Target, a WGR domain-containing protein from Alphaproteobacteria (possibly one domain of it): MDILISYDIADGNPDAHEPLLTAAEKEGLLYVWKGANYVNRLPNTTLWGIFDSAEAANEAFDRALKKVGRDLGYTVKLEKRATTPMGSSLVTSDTRKKPETR

Starting binder, a nanobody (VHH): EVQLVESGGGVVQPGGSLRLSCAASGFHFKLYDMSWVRQAPGKGPEWVSSIGFRGGNTLYADSVKGRFTISRDNSKNTLYLQMNSLRPEDTALYYCARDPLYLLRDGEPVSSQGTLVTVSS

The site ran from a target helix (Glu25 to Glu27) through a loop (Gly28 to Tyr31) onto strands bearing Lys34, Val39, Trp48, Ile50 and Thr95 to Lys97. Numbering is sequential along each chain, not by an antibody scheme. All structures and binding outcomes here were predicted, and none was measured. Each mutant was built on the best design so far, called the template.

The first change, D33G, removed a binder aspartate that formed a salt bridge with target Lys34. Computationally, the mutant bound less well than the template and was set aside. It could not be placed reliably on the target, perhaps because glycine gave up the charge pair and loosened the backbone.

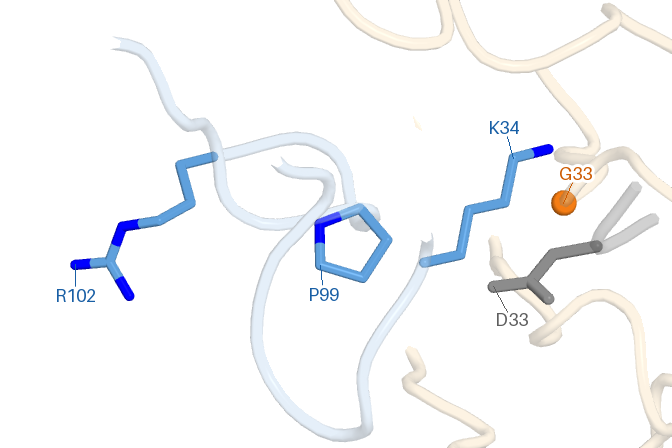
D33G near target Lys34, Pro99 and Arg102, with the old side chain gray, the new residue orange and target residues blue. In every panel, a dashed line is a polar contact in that particular model; the text counts only contacts that most of the models share.

In L101F+Y102F, binder Leu101 had touched target Val32, Lys34 and Val39, while Tyr102 had met target Lys97 and hydrogen-bonded to Glu100. Binding held steady, per model, and the template stayed. Phe101 lay against target Leu30, Lys34 and Val39, and Phe102 against Thr95 to Lys97. The new packing may have offset the loss of two hydrogen bonds, Tyr102's and one from binder Arg105 to target Tyr31.

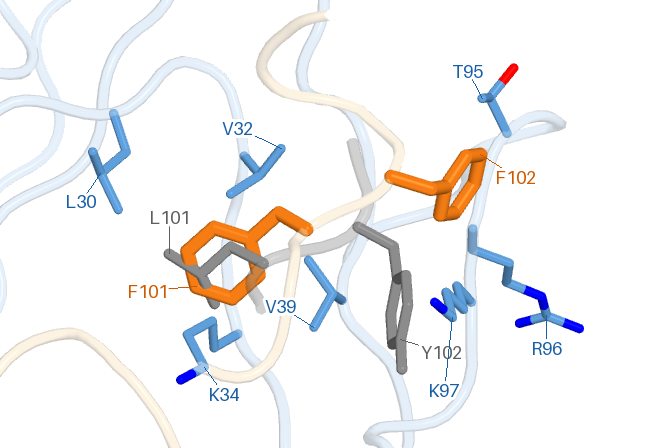
L101F+Y102F with target Leu30, Val32, Lys34, Val39 and Thr95 to Lys97.

L31Y+Y32F changed binder Leu31, which sat against target Gly28, Leu30, Trp48 and Ile50, and binder Tyr32, which hydrogen-bonded to target Glu25. The mutant was expected to bind far more strongly and became the template. Binder Tyr31 kept leucine's contacts, added target Gly49, and hydrogen-bonded to the backbone of Gly28 and Ile50, while its own backbone bonded to target Lys34. Phe32 only grazed that lysine, and binder Asp99 gained a salt bridge with target Arg102. A ring with a polar tip plausibly suited this hydrophobic patch edged by backbone groups, though the two changes were not separated.

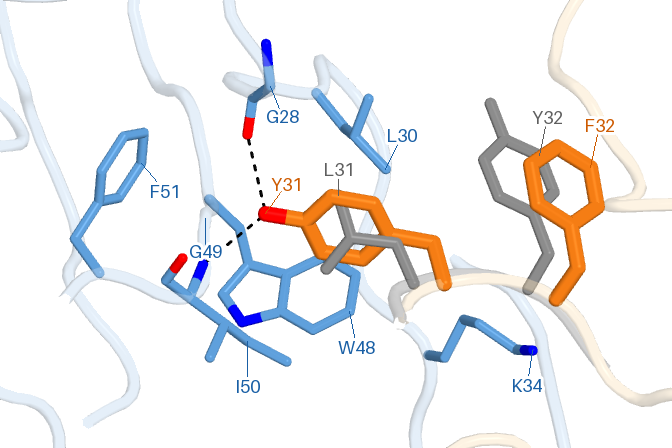
L31Y+Y32F with target Gly28, Leu30, Lys34, Trp48 and Ile50.

Y102F alone took the hydroxyl from binder Tyr102, which now rested on target Val39, Lys97 and Pro99. In the calculation, this mutant bound comparably to the template and was not kept. Phe102 still touched target Lys97 and Pro99, suggesting that the hydroxyl was dispensable. Elsewhere, binder Leu59 and Leu103 gained contacts and Asp99 lost its salt bridge.

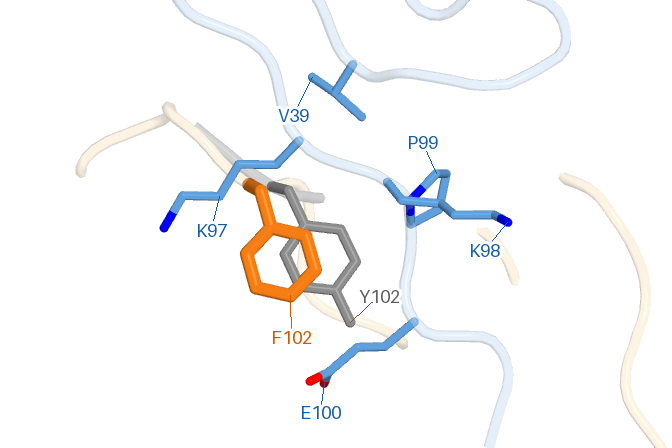
Y102F with target Val39 and Lys97 to Glu100.

L103N+L104V altered two binder leucines. Leu103 had touched target Val39 to Arg41 and Thr95 to Lys97, and Leu104 had touched target Glu25 and Leu30 to Val32. Modelled binding dropped sharply, and no dependable complex emerged. A polar amide and a shorter side chain probably covered this broad surface poorly, but either could have dominated.

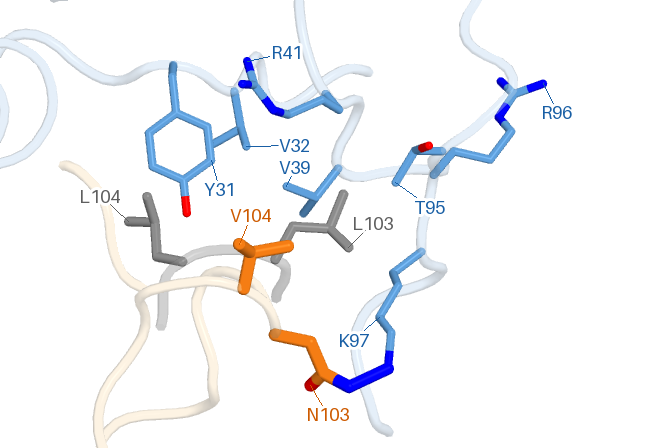
L103N+L104V with target Tyr31, Val32, Val39, Arg41 and Thr95 to Lys97.

Y31I+L101T replaced binder Tyr31, bonded to target Gly28 and Ile50, and binder Leu101, which leaned on target Lys34. The prediction was for much weaker binding than the template's. The binder's position was uncertain. Isoleucine could not supply tyrosine's side-chain hydrogen bonds, a possible cause, although the smaller, more polar Thr101 may have contributed.

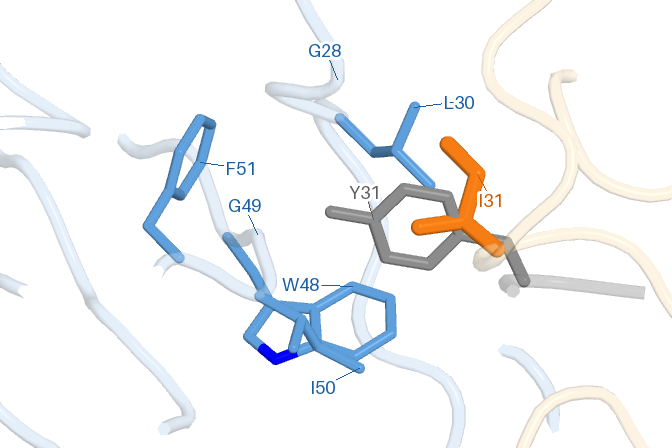
Y31I with target Gly28, Leu30, Trp48 and Ile50.

F53Y added a hydroxyl to binder Phe53, whose ring lay against target Lys34 and Trp48. Computationally, the mutant compared very unfavorably with the template. There was no trustworthy structure to explain so large an effect, but the hydroxyl may have lacked room or a bonding partner.

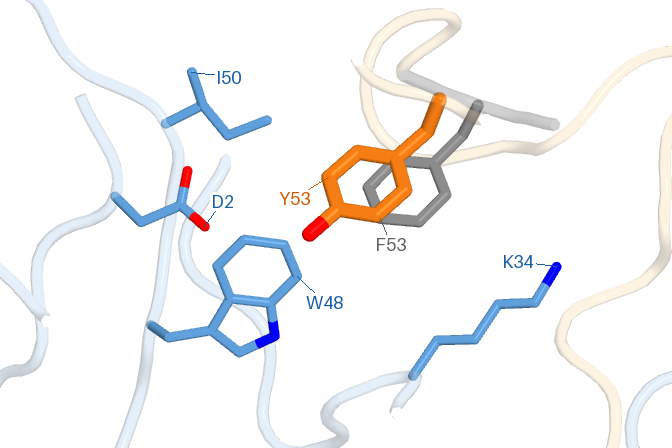
F53Y with target Asp2, Lys34, Trp48 and Ile50.

L104H was tried where binder Leu104 covered target Glu25, Leu30, Tyr31 and Val32. Binding fell, per model. His104 kept contact with target Tyr31, bonding to it through the backbone, and hydrogen-bonded to target Thr22. The binder shifted, its Leu103 leaving target Val39 and meeting Glu25 and Leu30, and its Asp99 lost the salt bridge and neared the like-charged target Glu100. The new bonds apparently did not repay the disturbed fit.

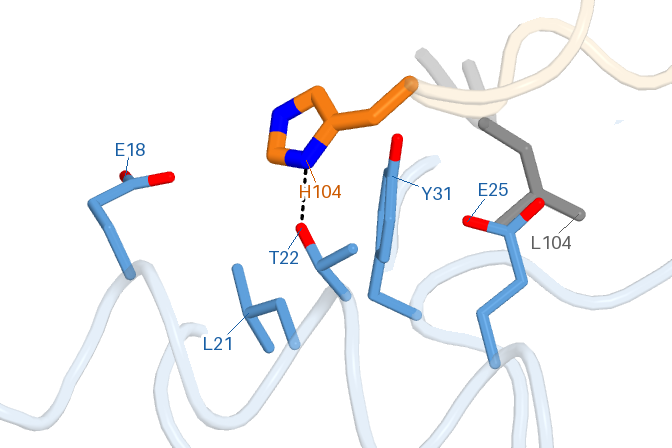
L104H with target Thr22, Glu25 and Tyr31, the old binder laid onto the new pose.

Y31E put a carboxylate where binder Tyr31 had nestled among target Gly28, Leu30, Trp48 and Ile50. This mutant was expected to bind far more weakly than the template, and it found no convincing placement. As a single change, it showed that the prediction depended on this position. Glutamate presumably lost the ring's packing, could not donate a hydrogen bond, and was costly to bury.

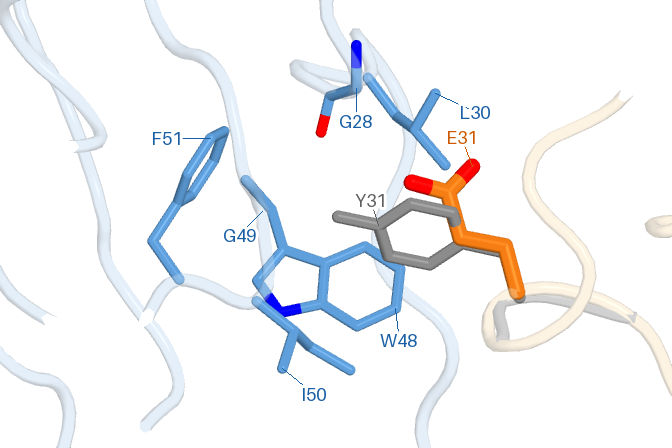
Y31E laid onto the earlier design's pose, with target Gly28, Leu30, Trp48 and Ile50.

F53L+Y102N exchanged two binder rings, Phe53 on target Lys34 and Trp48, and Tyr102 on target Val39, Lys97 and Pro99. Computed binding was far poorer than the template's, and contacts could not be assigned. Losing flat aromatic surfaces against tryptophan, proline and the lysine stems was a likely cause, with each change's share unknown.

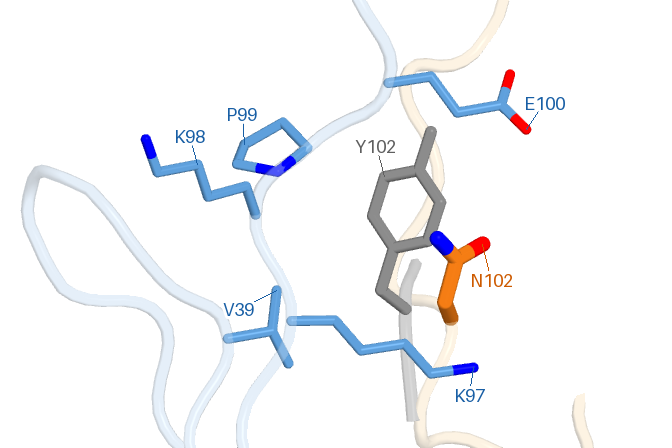
Y102N with target Val39, Lys97 and Pro99.

F53S placed a small polar residue where binder Phe53 met target Lys34 and Trp48. Binding fell steeply in the model, leaving no credible arrangement. Together with F53Y, this suggested that the spot needed a ring that was wholly nonpolar.

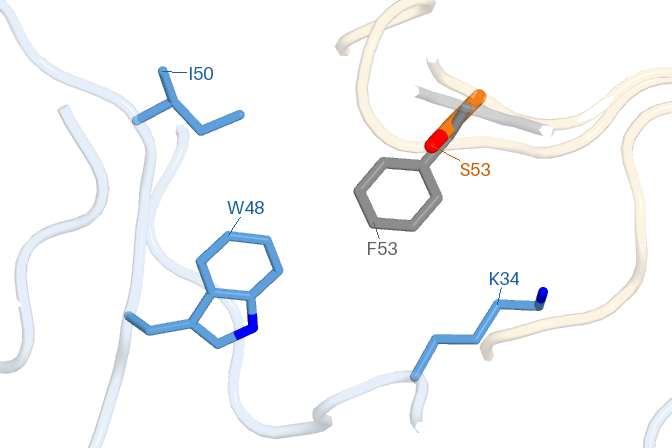
F53S with target Lys34, Trp48 and Ile50.

R105P replaced binder Arg105, whose only contact in the template was a backbone hydrogen bond to target Tyr31. The mutant was predicted to bind more strongly and became the template. Pro105 merely brushed target Glu25 and Tyr31, so contacts did not explain the gain. Proline may have stiffened the binder loop carrying Leu103 and Leu104.

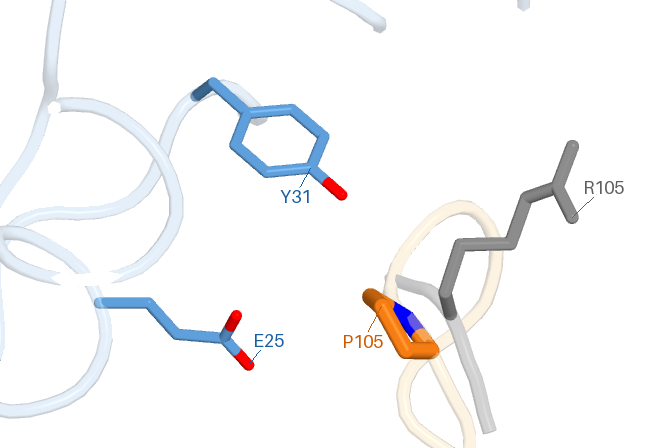
R105P with target Glu25 and Tyr31.

Y31M+R54H changed binder Tyr31, still bonded to target Gly28 and Ile50, and binder Arg54, which formed a salt bridge with target Asp2. Computationally, it bound much less well than the template, with no well-defined complex. Methionine lacked the ring and hydroxyl, and histidine was shorter than arginine and probably neutral, so both contacts may have suffered.

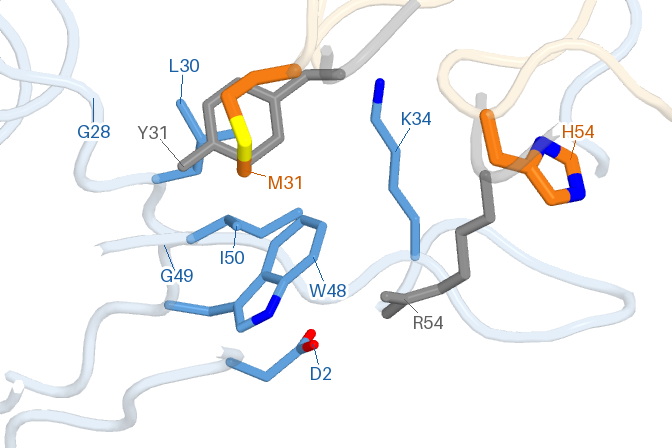
Y31M+R54H with target Asp2, Gly28, Leu30, Trp48 and Ile50.

Y31I+L103G was tried next. Binder Tyr31 had occupied the patch around target Trp48, and binder Leu103 had spanned the target strands bearing Val39 and Thr95. Predicted binding dropped greatly, and the docking was unreliable. Two extensive sets of contacts were probably compromised at once.

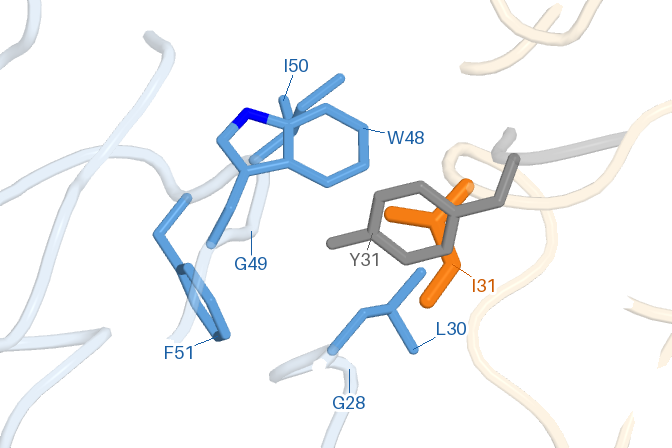
Y31I among target Gly28, Leu30 and Trp48 to Phe51.

K30V shortened binder Lys30, which lay on target Ile50 and hydrogen-bonded to its backbone. Stronger binding was expected, and the mutant became the template. Val30 kept the packing without the bond, while binder Asp106 came near the like-charged target Glu25. The contacts gave no clear reason for the gain, though a compact hydrophobic residue may have settled against isoleucine more readily than flexible, charged lysine.

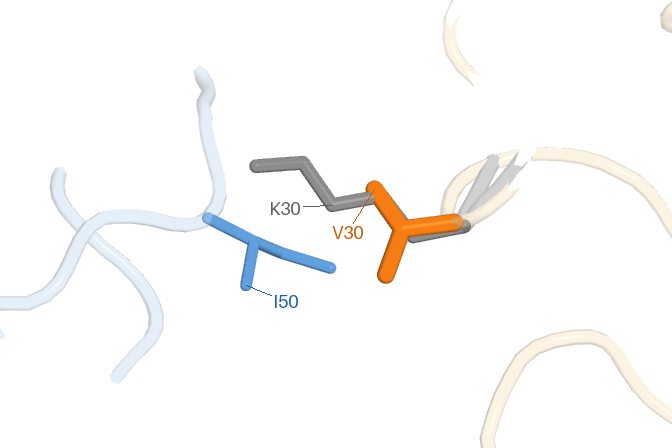
K30V with target Ile50.

H28Y+Y31T changed two binder residues that hydrogen-bonded to the target backbone, His28 at Lys26 and Gly28, and Tyr31 at Gly28 and Ile50. In the calculation, the mutant bound far less favorably than the template. Tyr28 touched target Glu27 and Gly28 and bonded to the Glu27 backbone. Thr31 still met target Leu30, Trp48 and Ile50 and kept the backbone bond to Lys34, but lost both side-chain bonds. Threonine was probably too short, although the effect of H28Y was not isolated.

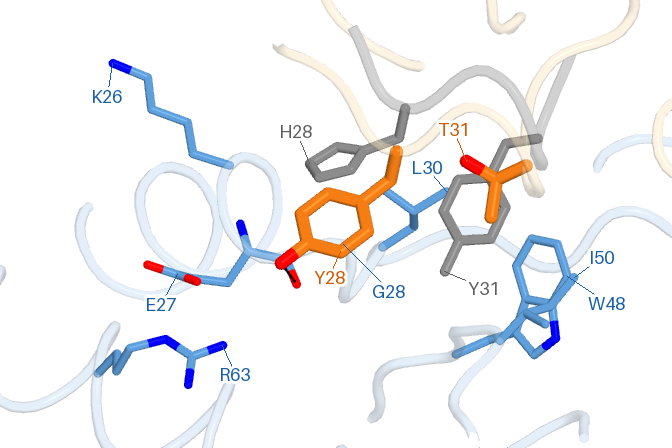
H28Y+Y31T with target Lys26 to Gly28, Leu30, Trp48 and Ile50.

The best design carried K30V+L31Y+Y32F+R105P, had a confidently modelled interface, and was predicted to bind far better than the start: EVQLVESGGGVVQPGGSLRLSCAASGFHFVYFDMSWVRQAPGKGPEWVSSIGFRGGNTLYADSVKGRFTISRDNSKNTLYLQMNSLRPEDTALYYCARDPLYLLPDGEPVSSQGTLVTVSS

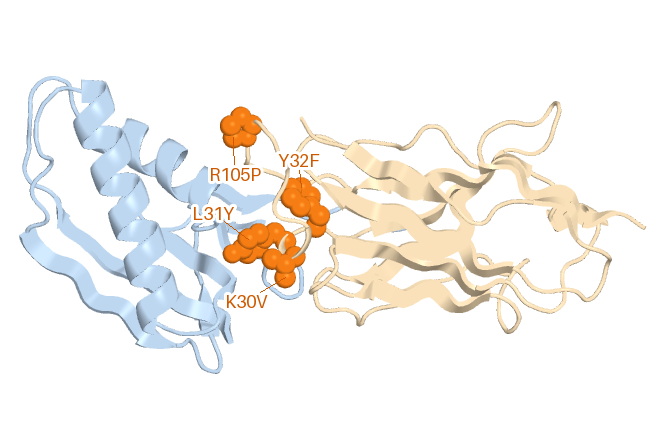
The final complex, with the target pale blue, the binder pale orange and side chains that differ from the start as orange spheres.

Overall, the predictions favored two aromatic binder residues around target Trp48 and Ile50: tyrosine at 31, packing while bonding to the target backbone, and phenylalanine at 53. They also favored binder leucines at 103 and 104 across the neighboring strands and loop, and Asp33 opposite target Lys34. Binder His28 on the target backbone and Arg54 opposite target Asp2 seemed worth keeping, although these, like Leu103, were changed only in pairs. At the margins, valine was preferred to lysine at binder position 30 and proline to arginine at 105, while 102 accepted either tyrosine or phenylalanine. The predictions argued against replacing binder Tyr31, adding polarity at 53 or 104, or removing the charge at 33.